# Design review: a minibinder against a Rhizobiaceae cupin protein

The target was the (S)-ureidoglycine aminohydrolase cupin domain-containing protein from Rhizobiaceae.

Target sequence: MSLLIKFDQSKLGTPVTRKCDPEKLVEGDPTYSTWAFEDARNGEVITGIWEATPGSNHSIKGEKFEFCHLLEGVIELTEQGQEPRIFRKGDSFMMKPGYVGIWKTIETVRKIYVIVG

Starting binder: NEDEDDWKEDFGSGSPKLTKLEILSFLKRAKRQGDKEMARLFLNLVRDIYKKVPTEKSKRKYEFAKKLFKKYFE

Predicted starting complex, target first:
Amino acid sequence: MSLLIKFDQSKLGTPVTRKCDPEKLVEGDPTYSTWAFEDARNGEVITGIWEATPGSNHSIKGEKFEFCHLLEGVIELTEQGQEPRIFRKGDSFMMKPGYVGIWKTIETVRKIYVIVG
Amino acid sequence: NEDEDDWKEDFGSGSPKLTKLEILSFLKRAKRQGDKEMARLFLNLVRDIYKKVPTEKSKRKYEFAKKLFKKYFE
Repeated sequence: MSLLIKFDQSKLGTPVTRKCDPEKLVEGDPTYSTWAFEDARNGEVITGIWEATPGSNHSIKGEKFEFCHLLEGVIELTEQGQEPRIFRKGDSFMMKPGYVGIWKTIETVRKIYVIVG
Repeated sequence: NEDEDDWKEDFGSGSPKLTKLEILSFLKRAKRQGDKEMARLFLNLVRDIYKKVPTEKSKRKYEFAKKLFKKYFE
């Protein structure tokens, strides 16, 4: 029982796959895939790998904090009231509590995520 | 009329549903911070979503957001 966990892409199983609900959809017809990894602190911290095909959705964090590291792809993030910013493979960023914006997947994106809250 | 999924957490930045839990979480945070302007902008977003996707569910979410805004800031 190891406490050291690798996010090993070569051993991913079947993801949970979902479509974007109309209320969250901004553009396109993206499909989302999630590989849930470890959680901690009784579910307060969740981690995994996530993938999205091209399309845009509303992103709302409320009380949640989310760290992202991009493994593949290209996205454009537009925080409410601000100019769009491009993120690519190898980039890392975080969306702090209170964040509202639009997540646009330009090229199929895959990320490691850590969500707290 | 009530959807249990409205009170479940979503995963990742690609969270596929707008939920009452998200609306509550956001407006409660805005109230705690005394940020009426941010709450107003968010309420306008929920309204715009309802106008674009005018379903019974989206209407109830907009009405829920309006009721919370009034309770917290009026």

All structures and effects on binding described here came from computational prediction, not from laboratory measurement.

## The patch around target Pro22, Glu23 and His58

The first design carried V53I, at a binder loop valine that rested against target Pro22 and Glu23. Basically, V53I pushed predicted binding far below that of the starting binder. Isoleucine kept only the Pro22 contact, and hydrogen bonds rearranged elsewhere, suggesting little room for a larger side chain.

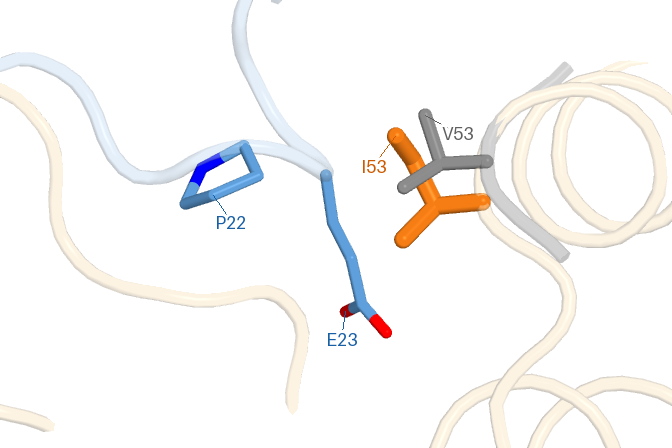
V53I beside target Pro22 and Glu23, with the old side chain in gray, the new one in orange and target residues in blue. Throughout, dashed lines are the polar contacts of just the one model drawn; only those that persist from model to model count as bonds in the text.

I49F replaced an isoleucine in the binder's helix 3 that lay against target Glu23 and His58. This variant was predicted to bind far less strongly than the starting binder. It could not be placed reliably on the target, so crowding by the ring was only a guess.

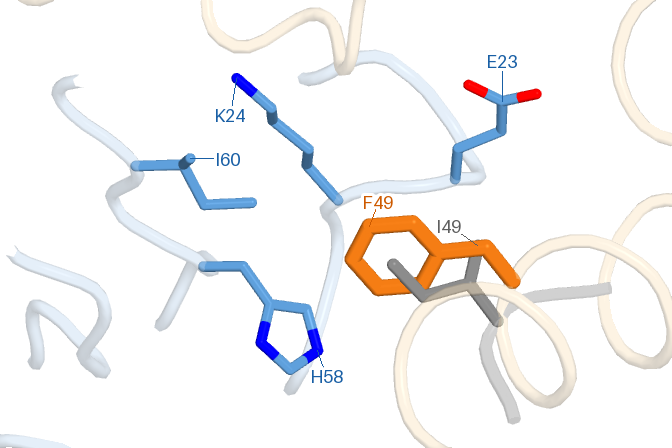
I49F with target Glu23, Lys24, His58 and Ile60.

The next design paired L41S, at a helix 3 leucine that grazed target Gln80, with V53H, at the valine beside target Pro22 and Glu23. For this binder, the modelled association was heavily disfavored relative to the starting one. Ser41 still grazed Gln80, while His53 hydrogen-bonded to the Pro22 backbone but lost Glu23. That loss echoed V53I, although the two mutations' effects could not be separated.

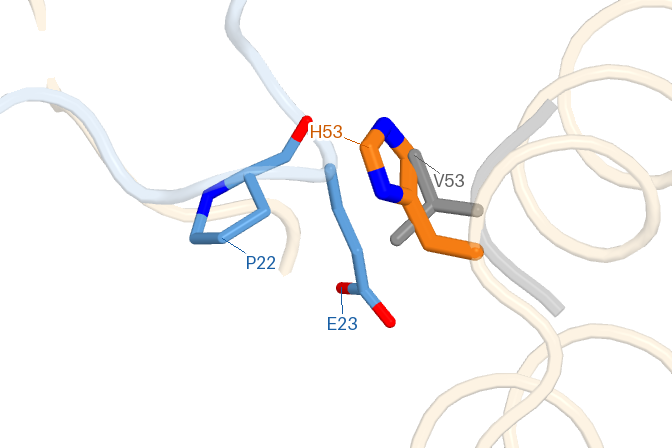
V53H with target Pro22 and Glu23.

## The polar contacts at target Gln80, Arg18 and Glu63

M38A shortened a helix 3 methionine that only brushed target Gln80. Once it was engineered in, the target was predicted to find the binder a tighter partner, and this became the best design so far. Ala38 made no lasting contact, while binder Arg29 gained one with target Gly98. Removing a flexible side chain may have let its neighbors settle, but the contacts explained little.

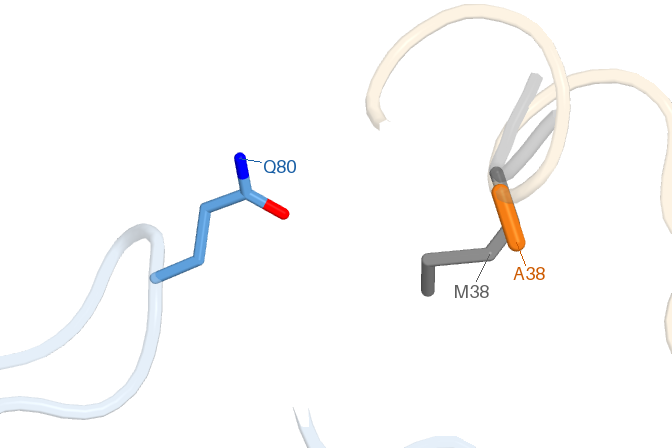
M38A with target Gln80.

On that background, D10E lengthened a binder loop aspartate that formed a salt bridge with target Arg18. With D10E, the modelled binder held the target about as firmly, and the mutation was not kept. Glu10 hardly reached Arg18, and binder Pro16 lost its contact with that arginine, suggesting that neither interaction was essential.

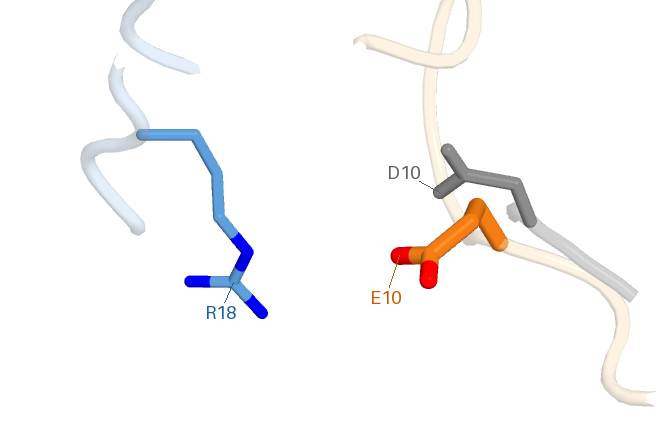
D10E with target Arg18.

R32E reversed the charge of a helix 2 arginine that was salt-bridged to target Glu63. It pushed predicted binding downward from the best design so far. Glu32 found no stable partner, and binder Ser13 lost its packing against target Trp50 and Tyr113. Trading attraction to Glu63 for a like charge was the likely cause.

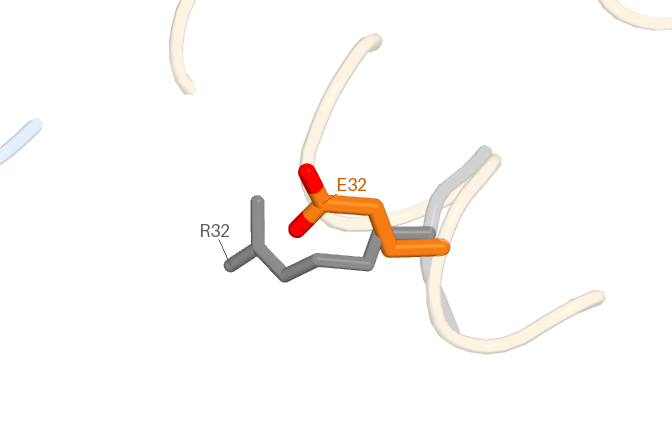
R32E, with the old binder laid onto the new pose and no target residue near enough to draw.

## The strand surfaces around target Ile60 and Trp50

L45W enlarged a helix 3 leucine in light contact with target His58, Ile60 and Val100. The variant was predicted to bind far less strongly than the best design so far. Trp45 pressed against those same residues and hydrogen-bonded to His58. The added contacts did not explain the result, though fitting so large a ring may have strained the complex.

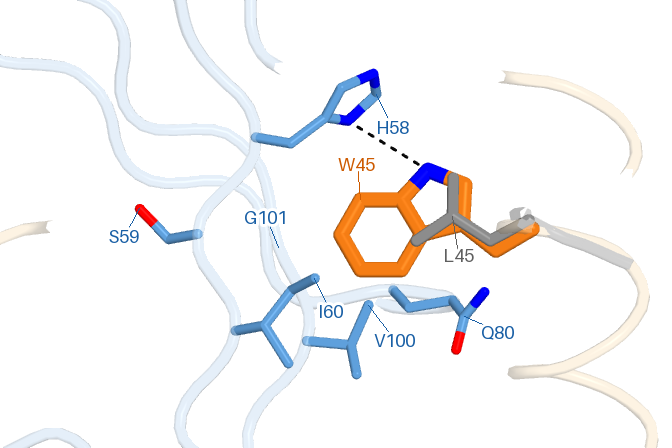
L45W with target His58, Ser59, Ile60, Gln80, Val100 and Gly101.

G14Q gave a side chain to a binder loop glycine that skimmed target Trp50. For the binder carrying G14Q, the computed association was favored over the best design so far, and the mutation was carried forward with M38A. Gln14 lay against target Trp50 and Trp103 and hydrogen-bonded to target Asn57 and Ser59. Glutamine seemed to suit this mixed site, filling space beside the aromatic rings while its amide found polar partners.

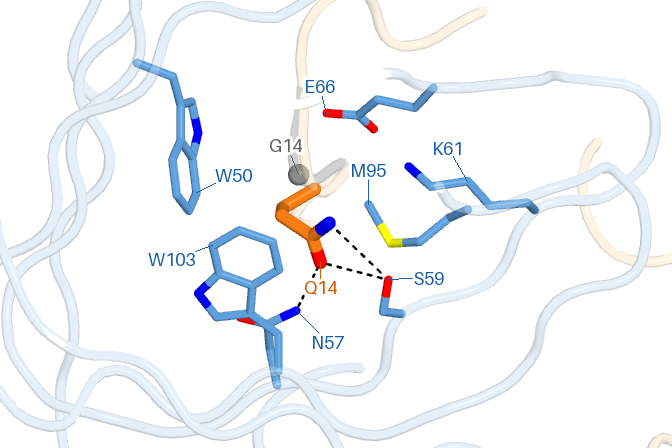
G14Q among target residues including Trp50, Asn57, Ser59 and Trp103.

F26Q and R29Y came together in helix 2. Binder Phe26 had touched target Gly62, Gly98 and Val100, while binder Arg29 had touched target Glu63 and Pro97 and hydrogen-bonded to the latter's backbone. With both engineered in, the target was expected to find the binder a tighter partner, so they joined M38A and G14Q in the best design so far.

Gln26 kept the old contacts, reached target Ile60 and hydrogen-bonded to the backbones of Gly62 and Gly98. Tyr29 gave up the arginine's hydrogen bond and lay across Glu63, Pro97 and Gly98. Glycines leave backbone accessible to an amide, and proline offers a good surface for an aromatic ring, so either mutation or both could have helped.

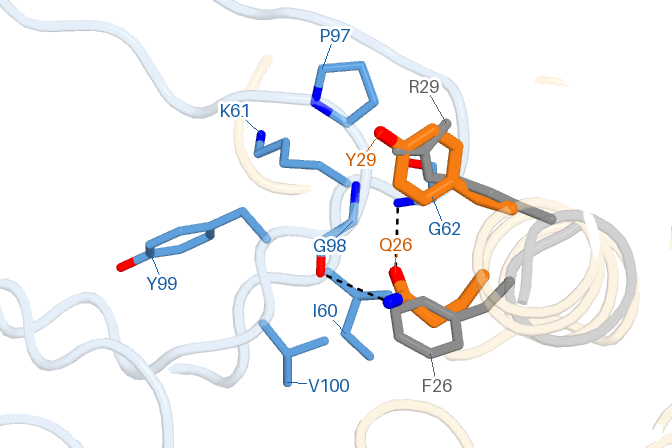
F26Q and R29Y with target residues including Ile60, Gly62, Pro97, Gly98 and Val100.

## Target Gln80 and the stretch from Asp21 to Lys24

L41R changed the helix 3 leucine, whose backbone now hydrogen-bonded to target Gln80. With L41R, the binder was predicted to hold the target about as firmly, leaving the best design so far unchanged. Arg41 made the same backbone bond, which probably depended little on the side chain.

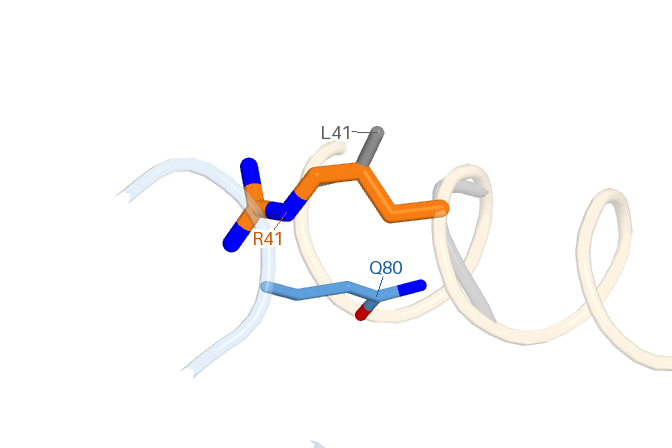
L41R with target Gln80.

K17G removed the side chain of a binder loop lysine that leaned on target Asp21 and bonded through its backbone to target Lys24. Basically, it moved predicted binding nowhere and was not kept. Gly17 lost the Asp21 contact but retained the bond to Lys24, while binder Ser13 switched a backbone bond from target Trp50 to Lys61. The lysine side chain appeared dispensable.

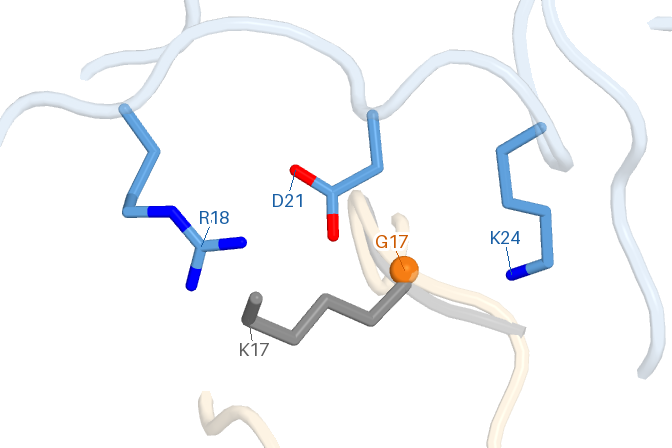
K17G with target Arg18, Asp21 and Lys24.

Another design combined L18E, at a loop leucine nestled against target Glu23 and Lys24, with L41H, at the leucine bonded to target Gln80. Its predicted association was strongly disfavored relative to the best design so far. The binder shifted, leaving Glu18 without a steady contact and His41 only skimming Gln80. Binder Glu9 and Asp10 lost their salt bridges, although binder Lys57 gained one with target Asp21. An acid replacing a hydrophobic residue near Glu23 was a plausible cause, but neither mutation was tested alone.

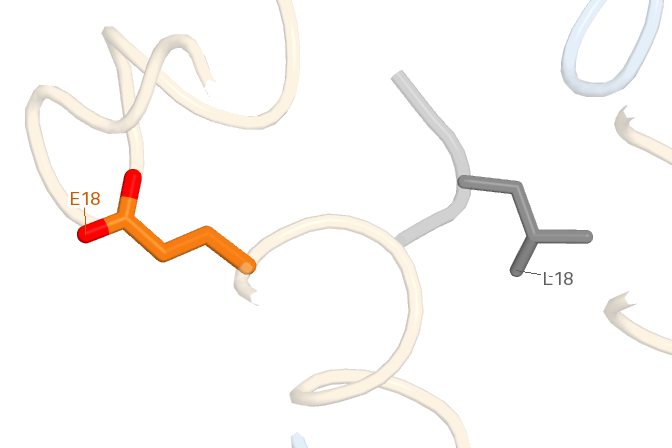
L18E, with the old binder overlaid on the new pose and no target residue within drawing range.

L18I altered the same leucine beside target Glu23 and Lys24, together with K28E, at a helix 2 lysine resting on target Glu63. For the binder carrying both, the computed association was disfavored relative to the best design so far. Ile18 kept the leucine's contacts and added target Ile60, while Glu28 brought a negative charge close to Glu63. Repulsion would fit the R32E result, although a cost from isoleucine's different shape could not be excluded.

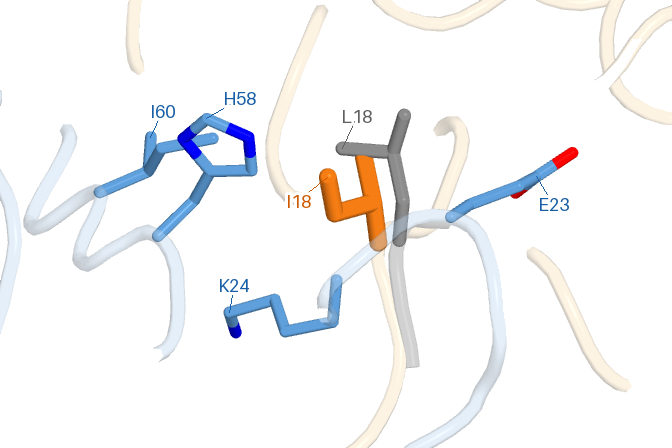
L18I with target Glu23, Lys24, His58 and Ile60.

K57R exchanged a helix 4 lysine that only just reached target Glu23. With it engineered in, the target was predicted to find an essentially unchanged partner, and the lysine stayed. Arg57 was equally marginal, probably sitting too far out to form a useful salt bridge.

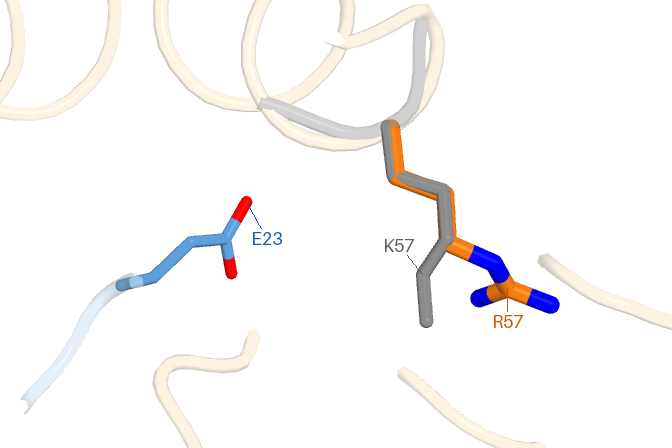
K57R with target Glu23.

## The contacts around target Tyr32, Glu63 and Glu23

P16Q replaced a binder loop proline that touched target Arg18 and Tyr32 and shared a backbone-to-backbone hydrogen bond with target Asp21. With P16Q, the modelled binder held the target about as firmly as the best design so far, which was retained. Gln16 kept Tyr32 and the Asp21 bond, trading Arg18 for target Lys19 and Cys20. Binder Phe11 also gained contacts with target Val16, Thr34 and Ala36, apparently without net benefit.

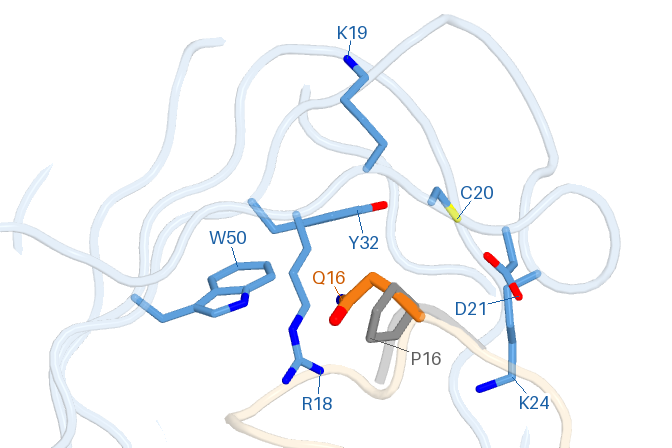
P16Q with target residues including Arg18, Lys19, Cys20, Asp21 and Tyr32.

K28L, at the helix 2 lysine against target Glu63, was paired with T55V, at a loop threonine that grazed target Glu23. Basically, the pair pushed predicted binding neither up nor down and was not adopted. Leu28 still touched Glu63, Val55 had no regular contact, and binder Ser58 exchanged its packing and backbone bond with Glu23 for a side-chain hydrogen bond. Unless the mutations offset each other, position 28 did not need a positive charge.

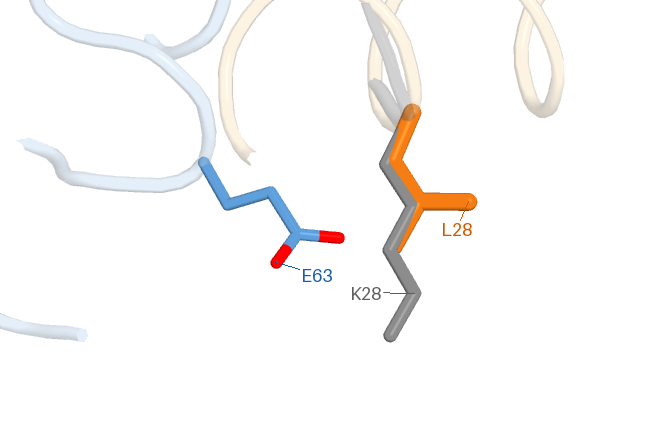
K28L with target Glu63.

P16M returned to the loop proline that contacted target Arg18, Asp21 and Tyr32. The variant was predicted to bind about as strongly as the best design so far and was not kept. Met16 touched target Cys20 and Tyr32 and preserved the Asp21 bond. Binder Phe11 gained the same contacts as with P16Q, while binder Gln14 lost target Asn57 and Trp103. Both replacements may have been tolerated because the backbone bond and Tyr32 contact survived.

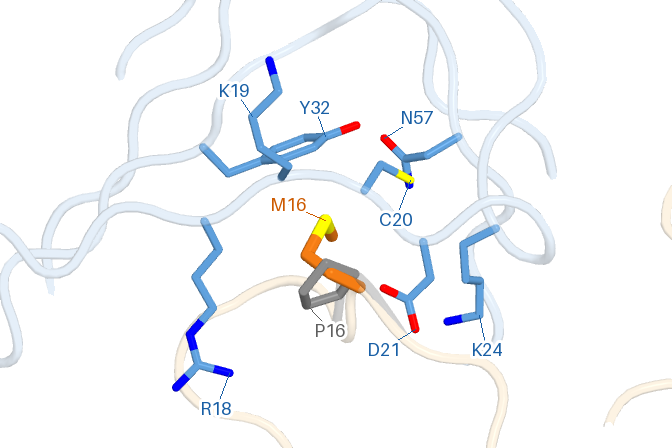
P16M with target residues including Arg18, Cys20, Asp21 and Tyr32.

## The interface as a whole

The best design overall carried G14Q, F26Q, R29Y and M38A. It was predicted to bind far better than the starting binder, with a confidently modelled interface.

Final sequence: NEDEDDWKEDFGSQSPKLTKLEILSQLKYAKRQGDKEAARLFLNLVRDIYKKVPTEKSKRKYEFAKKLFKKYFE

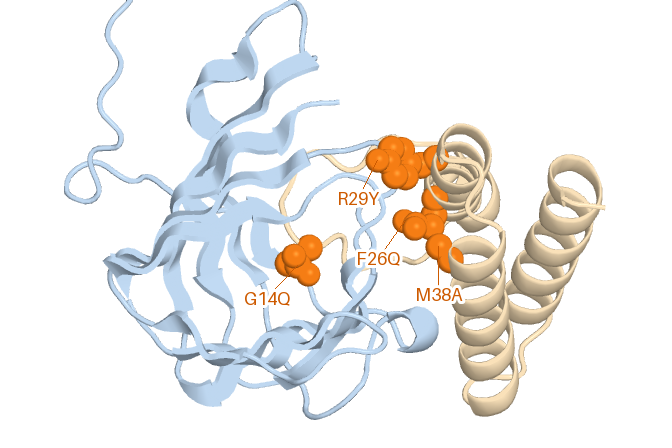
The whole final complex, with the target in pale blue, the binder in pale orange and side chains that differ from the start as orange spheres.

The predictions favored a binder loop with polar side chains against the target's aromatic residues. Binder Ser13 met target Trp50 and Tyr113 and hydrogen-bonded to Glu66 and Lys111, while glutamine at binder position 14 combined tryptophan packing with bonds to target Asn57 and Ser59. In helix 2, they favored Gln26 and Tyr29, tested only as a pair, against the target loops bearing Gly62 and Gly98, along with Arg32 opposite target Glu63.

Along target Pro22 to Lys24, His58 and Ile60, the predictions favored keeping the binder's moderately sized aliphatic residues: Leu45, Ile49, Val53 and, less certainly, Leu18. Alanine was preferred to methionine at binder position 38. Positions 10, 16, 17, 41 and 57 each accepted at least one substitution without a clear predicted gain or loss.

The changes to avoid, according to the predictions, were added bulk at binder positions 45, 49 and 53, and a negative charge at position 32 and probably at 18 and 28. Extra contacts alone were a poor guide, since L45W added them and still fared far worse in predicted binding.